Side-chain swaps in a minibinder against a bacterial DUF559 protein

The target is a bacterial DUF559 domain-containing protein.

Target sequence: MDIGRARTLRKHLTEAEQRLWQELKRRQLAGMKFRRQQLIGPFIVDFVCFERRVIVEVDGGQYAEQSQYDADRTRWLEAQGYRVLRFWNNEVLAQTDAVAQAILECVDRRV

Starting binder sequence: QSAEDLEEKYAYQMHQYKQLLRAIREAKREVRESPDRESEEGKARLKLLERLELQILREMAEMQASYFEAMAQQ

The two are predicted to dock like this:
């Protein structure tokens, strides 16, 4: 629906989230299907592979007030059977290949 | 309308909802941490924010379901 404001739409996704999506989309990581911006219960997650129950979150370092909320959210998601990997924006931007490799190792473990 | 276009539109729309949910949840936290949290006004404000949060979550769930239906037709 929001076709007429493509410039504004692009401001809604962080650069780090977009960068990581380029590594995860189209089954590029071990053939695993990652989806982004998925609602799981009352939480929207950045990336998820439902097959392996792996969630990947990219966090901005500028919002330190998130720590308790993030802990409660992570506990809830883990109780649903998901493993939650969390990376900082600067890690994703500066070390994209290392982040992708860590995600790959997680999805391959099958635990 | 390609699968990539549908996914991109979905991701941007859900990101918009994500930011709105974040704002609502922050507002709820502020009420709960306020000295006025036990006042009738504070309780009413929290109840209103909870209703808004649930409405937004419902809209997100409906949009996600519609997106999966559309992708199944690709």
């Amino acid at each position: 629906m929001d076709i007429g404001r493509a410039r504004t739409l692009r401001k809604h996704l962080t650069e780090a989230e977009q960068r990581l999506w380029q590594e995860l989309k189209r089954r590029q990581l071990a053939g695993m299907k990652f989806r982004r911006q998925q609602l799981i219960g009352p939480f929207i997650v950045d990336f998820v592979c439902f097959e392996r129950r792996v969630i990947v979150e990219v966090d901005g370092g500028q919002y330190a007030e998130q720590s308790q909320y993030d802990a409660d959210r992570t506990r809830w998601l883990e109780a649903q059977g998901y493993r939650v990997l969390r990376f900082w924006n600067n890690e994703v931007l500066a070390q994209t290949d290392a982040v992708a490799q860590a995600i790959l190792e997680c999805v391959d473990r099958r635990v | 309308q390609s699968a990539e276009d549908l996914e991109e539109k979905y991701a941007y729309q859900m990101h918009q909802y994500k930011q709105l949910l974040r704002a609502i949840r922050e507002a709820k936290r502020e009420v709960r941490e306020s000295p006025d949290r036990e006042s009738e006004e504070g309780k009413a404000r929290l109840k209103l924010l909870e209703r808004l949060e649930l409405q937004i979550l419902r809209e997100m769930a409906e949009m996600q379901a519609s997106y999966f239906e559309a992708m199944a037709q690709q």

All structures and binding effects described here are computed predictions, with no measurement behind them.

The first trial combines E8Y, R22L, R25F and L57M, and ranks far lower than the starting design, which remains the parent. In that design, the binder's Arg22 rests against target Tyr63, and its Arg25 hydrogen-bonds to target Tyr69 and the backbone of Pro42. Phenylalanine cannot make those bonds, which may matter, but the variant has no reliable placement on the target and no single swap can be blamed.

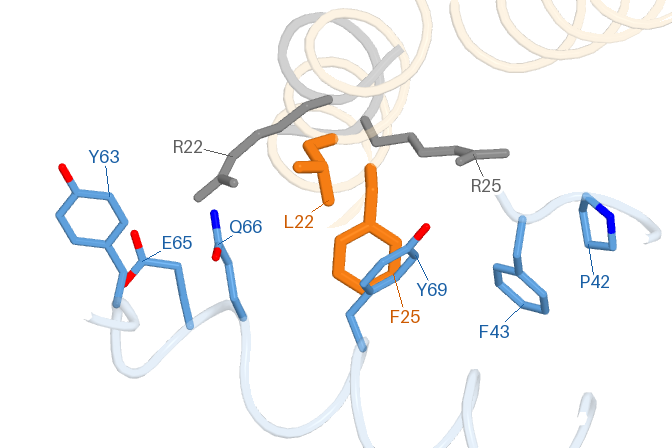
R25F and R22L near target Pro42, Tyr63 and Tyr69, with old side chains in gray, new ones in orange and target residues in blue. In every panel, a dashed line is a polar contact in that particular model; only those that persist from model to model count as bonds in the text.

The second trial, E7D with F68Y, is computed to be unfavorable. On the first helix, the binder's Asp7 keeps the salt bridge to target Arg36 but loses glutamate's packing against Trp21 and Arg36. On the second helix, the binder's Tyr68 still lies against target Arg35 and adds a hydrogen bond to Gln38. The shorter reach of aspartate is the likelier cost.

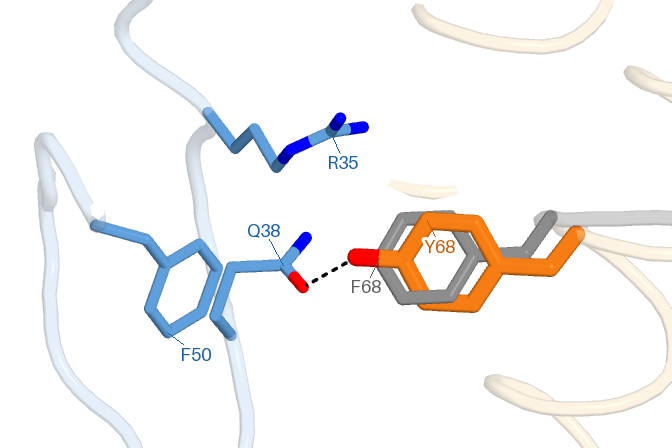
F68Y beside target Arg35, Gln38 and Phe50.

With E4D, K9R, A11I and F68Y, the third trial also ranks lower. The binder's Asp4 lacks the salt bridge that Glu4 makes with target Arg26, while its Ile11 meets target Leu13 and Gln37 in place of Arg36. The pose shifts, and the binder's Lys18 loses its salt bridges to target Glu17 and Asp46. These losses plausibly outweigh the hydrogen bond from the binder's Tyr68.

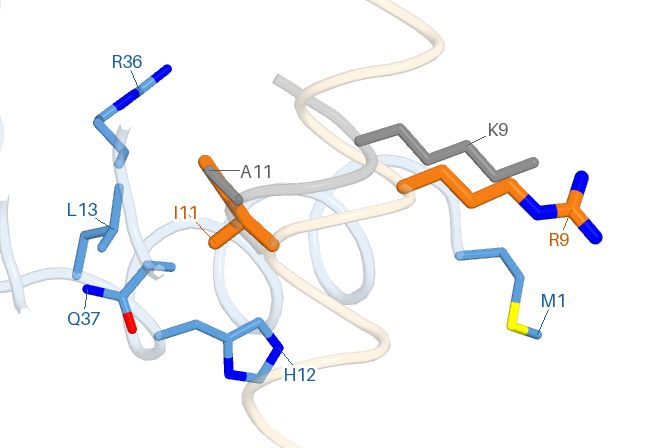
A11I and K9R with target His12, Leu13, Arg36 and Gln37.

E4R, E7I, E8R and Y12R make up the fourth trial, which is computed to be strongly unfavorable. No dependable complex is predicted. The swaps remove the acids that pair with target Arg26 and Arg36 and add positive charge near that basic surface, so repulsion is a reasonable inference.

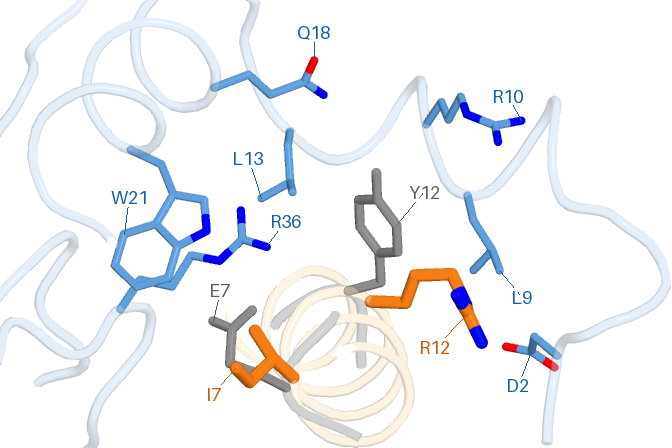
E7I and Y12R near target Leu13, Trp21 and Arg36, with the variant laid onto the earlier design's pose.

The fifth trial introduces E8Y and A11Y and ranks far below the parent, again without a trustworthy pose. The binder's Ala11 sits against target Arg36, which its Glu8 only grazes. Two aromatic rings may be more than this close approach can hold.

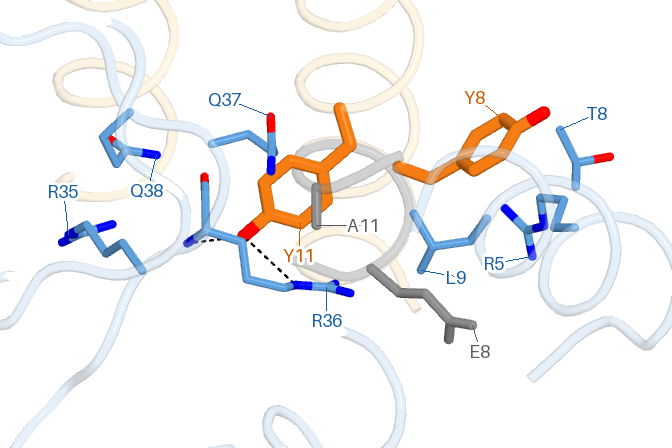
A11Y and E8Y near target Arg35, Arg36 and Gln37.

In the sixth trial, Y10F and M71E together rank higher, and both enter the new parent. The binder's Tyr10 packs against target Gln37 and hydrogen-bonds to its backbone, whereas Phe10, lacking the hydroxyl, settles against Gln38. On the binder's second helix, Met71 has no lasting contact, but Glu71 forms a salt bridge with target Arg35. An added acid suits this basic patch, although the two contributions cannot be separated.

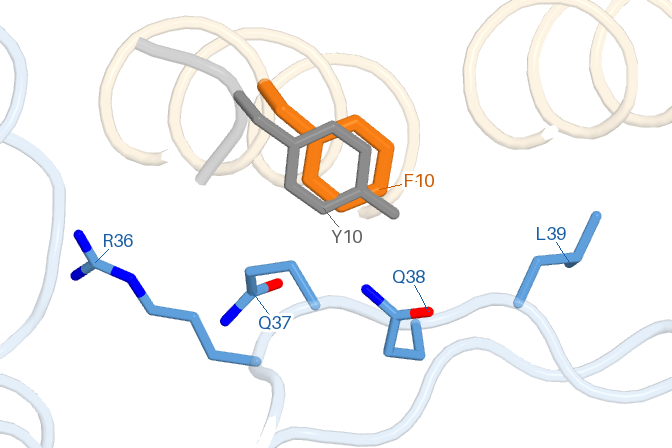
Y10F beside target Arg36, Gln37, Gln38 and Leu39.

The seventh trial, comprising E8Q, E26R, L57V and M60F, ranks far lower. The binder's Val57 contacts target Leu39 where Leu57 contacts Pro42, and its Phe60 covers Leu39 and Ile44 as methionine does. The binder's His15 also stops packing on target His12. A bulky ring may fit this hydrophobic patch poorly, but the contacts do not explain so large a drop.

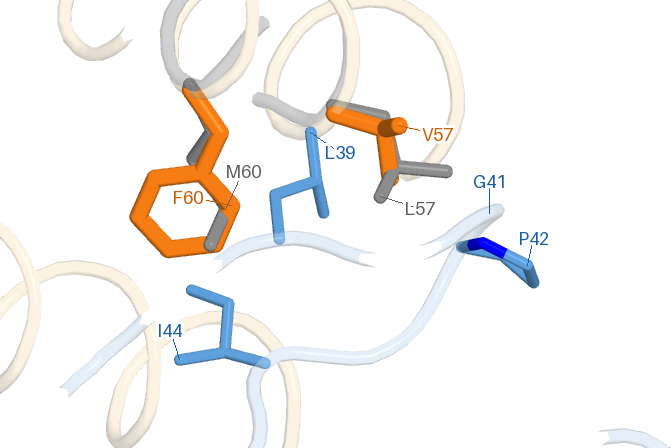
M60F and L57V against target Leu39, Pro42 and Ile44.

M14D and E71H, the eighth trial, are computed to be highly unfavorable, and the binder's position becomes uncertain. In the parent, Met14 lies loosely over target Gln37, Leu39 and Ile44, where an aspartate would probably be costly to shield from water. Histidine at binder position 71 also removes the acid that pairs with target Arg35.

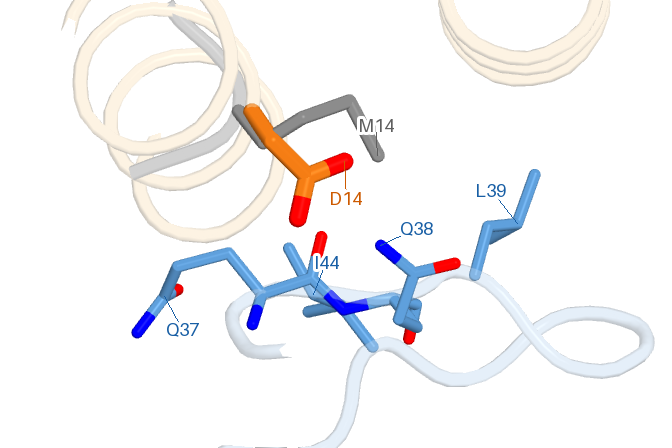
M14D near target Gln37, Leu39 and Ile44, with the variant laid onto the earlier design's pose.

The ninth trial applies E4M, K9T, L21Y and E26A and ranks lower. The parent's Glu4 forms salt bridges with target Lys25 and Arg26, whereas the uncharged Met4 merely brushes Arg26. The binder's Tyr21 makes only glancing contact, and its Arg25 loses the hydrogen bond to the backbone of target Pro42. Polar contacts seem to be given up for little new packing.

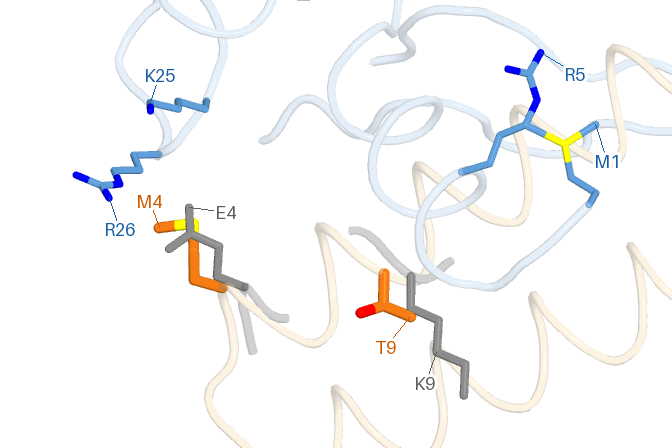
E4M and K9T with target Arg5, Lys25 and Arg26.

D5E, M14I, R22F and R25E in the tenth trial give a design that ranks far lower. The binder's Ile14 packs against target Gln37, but its Glu25 retains neither of arginine's hydrogen bonds, and a carboxylate cannot donate one to a backbone carbonyl. The pose moves, and the binder's Met60 leaves target Leu39. Losing the hold on target Pro42 and Tyr69 may contribute to that movement.

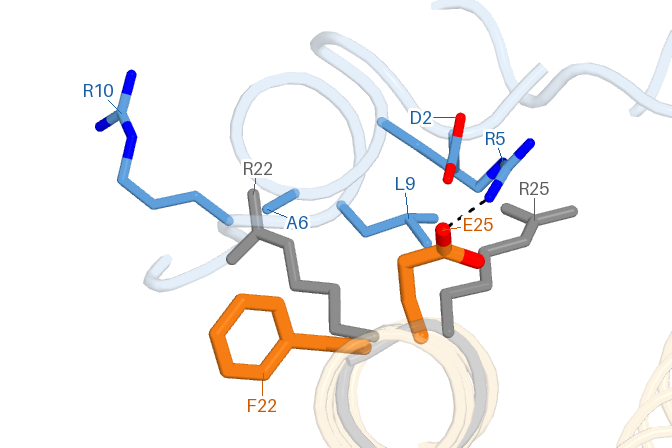
R25E and R22F with target Arg5, Leu9 and Arg10, the old binder laid onto the new pose.

The eleventh trial, with E4Q, F10L, R25I and R29N, is computed to be unfavorable. The binder's Gln4 offers target Arg26 a hydrogen bond in place of a salt bridge, and its Leu10 scarcely reaches target Gln38. Its Ile25 cannot hydrogen-bond through the side chain and only skims target Tyr69. New packing between the binder's Met14 and target Leu39 apparently does not make up for these losses.

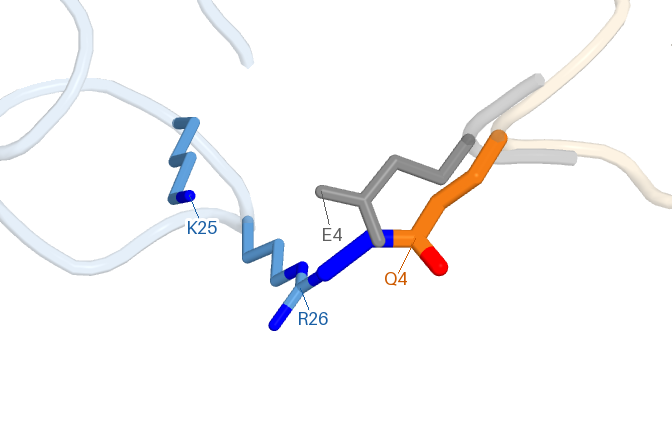
E4Q beside target Lys25 and Arg26.

A11V and E30R, in the twelfth trial, rank level with the parent and are not kept. The binder's Val11 extends alanine's contact with target Arg36 to Leu9 and Gln37, while its Glu7 loses contact with target Trp21. Binder position 30 stays clear of the target either way. A modest hydrophobic side chain thus seems tolerated at position 11.

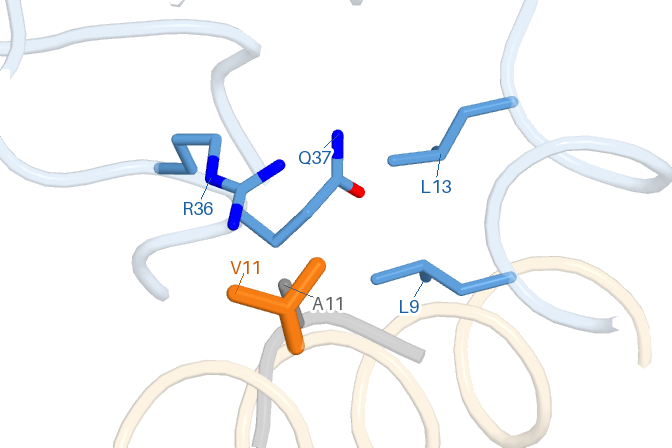
A11V among target Leu9, Leu13, Arg36 and Gln37.

The thirteenth trial joins E4Q, A11P, L57Q and F68Y, and ranks far lower, with no credible pose. Proline at binder position 11 would be expected to disturb the first helix where it meets target Arg36. The design also removes the charge from the binder's Glu4 and puts a polar group where its Leu57 meets target Pro42, so several causes are possible.

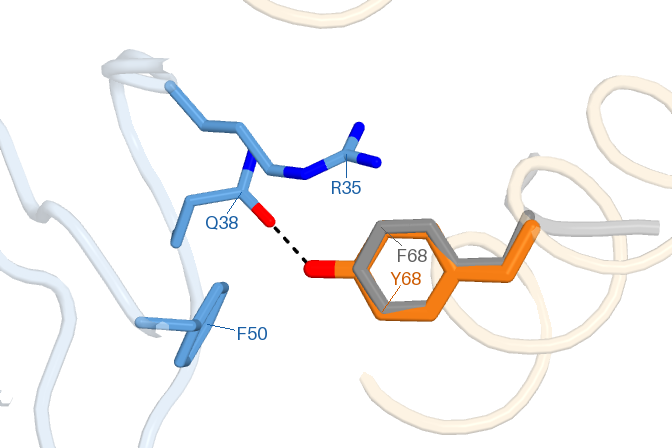
F68Y near target Arg35, Gln38 and Phe50.

In the fourteenth trial, H15N, E26L, M60A and F68Y are computed to be favorable, and all four pass into the parent. The binder's Asn15 keeps histidine's contact with target Leu13 but gives up the packing and backbone hydrogen bond at His12. Its Ala60 only grazes target Leu39 and Ile44, its Leu26 has no steady partner, and its Tyr68 hydrogen-bonds to target Gln38. Elsewhere, the binder's Lys18 gains a hydrogen bond to target Gln37 and its Arg25 packs against target Pro42. Smaller side chains may let the helices seat better, but no swap earns the credit alone, and F68Y also appears in lower-ranking designs.

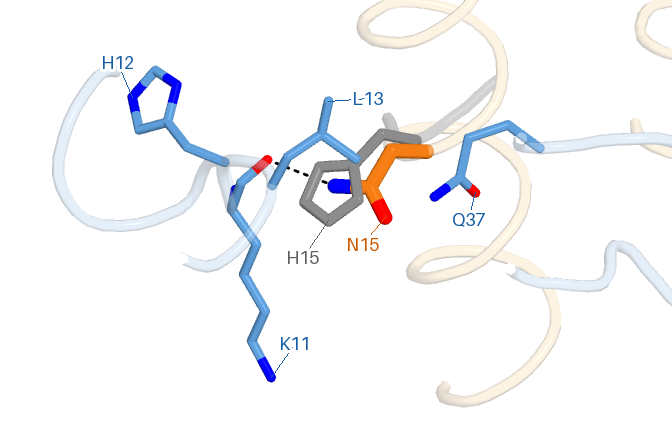
H15N beside target Lys11, His12, Leu13 and Gln37.

The fifteenth trial, E7T, A11D, K18I and Y68E, falls far lower in the ranking. The binder's Thr7 loses the salt bridge to target Arg36, and its Glu68 makes no lasting contact. Its Ile18 packs on target Gln38, Leu39 and Ile44 but cannot reproduce lysine's bonds to Gln37 and Asp46. The binder adopts a different pose, in which its Asp11 pairs with target Arg35, suggesting that the lost polar contacts help set the parent's orientation.

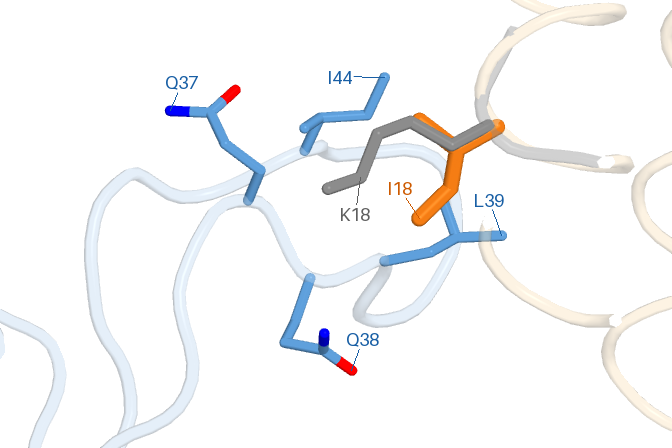
K18I with target Gln38, Leu39 and Ile44, the old binder laid onto the new pose.

A11L and R25Q, the sixteenth trial, rank about the same as the parent and are not adopted. The binder's Leu11 contacts target Arg36 and Gln37, as alanine does. Its Gln25 preserves the hydrogen bonds to target Tyr69 and the Pro42 backbone, which suggests that hydrogen bonding matters more than positive charge here. The binder gains packing through Leu21 and Leu26 but loses Glu4's salt bridge and Glu7's packing, changes that may offset one another.

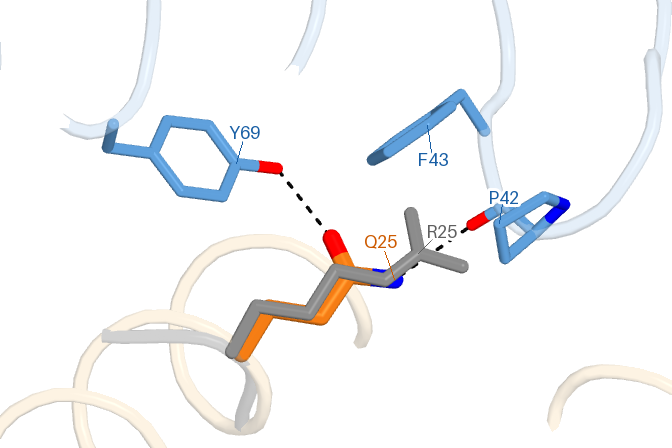
R25Q with target Pro42, Phe43 and Tyr69, the old binder laid onto the new pose.

The best design overall comes from the fourteenth trial. It carries Y10F, H15N, E26L, M60A, F68Y and M71E, ranks far higher than the start, and has a confidently predicted interface.

Final binder sequence: QSAEDLEEKFAYQMNQYKQLLRAIRLAKREVRESPDRESEEGKARLKLLERLELQILREAAEMQASYYEAEAQQ

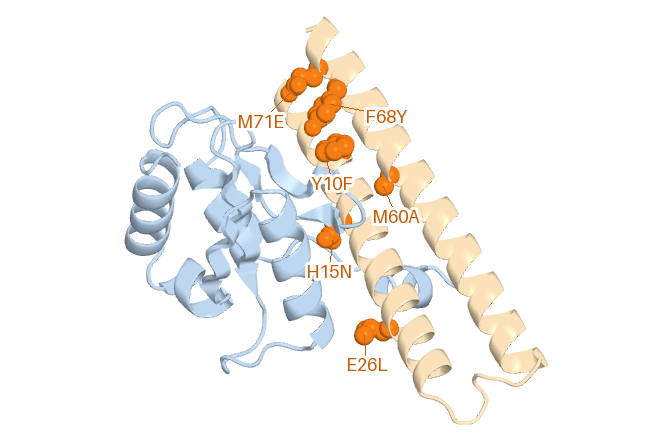
The final complex, with the target in pale blue, the binder in pale orange and side chains that differ from the start as orange spheres.

The predictions favor a binder that meets this target's basic residues with glutamates: Glu4 for target Arg26, Glu7 for Arg36, and Glu71 for Lys33 and Arg35. They also favor lysine at binder position 18, facing target Gln37 and Asp46, and a long hydrogen-bond donor, arginine or glutamine, at position 25, facing Pro42 and Tyr69. Between these sites, the binder's Met14 and Leu57 cover target Ile44 and Pro42, its Gln64 bonds to the Leu39 backbone, and its Phe10 and Tyr68 engage Gln38. Alanine suffices at binder positions 11 and 60, and position 11 also accepts valine or leucine.

Designs tend to rank lower when they shorten or remove the glutamates, strip hydrogen bonding from binder position 18 or 25, put charge at position 14, or place an aromatic ring at 11 or 60 or proline at 11. Because every trial changes several residues, these preferences are inferences from combinations of swaps.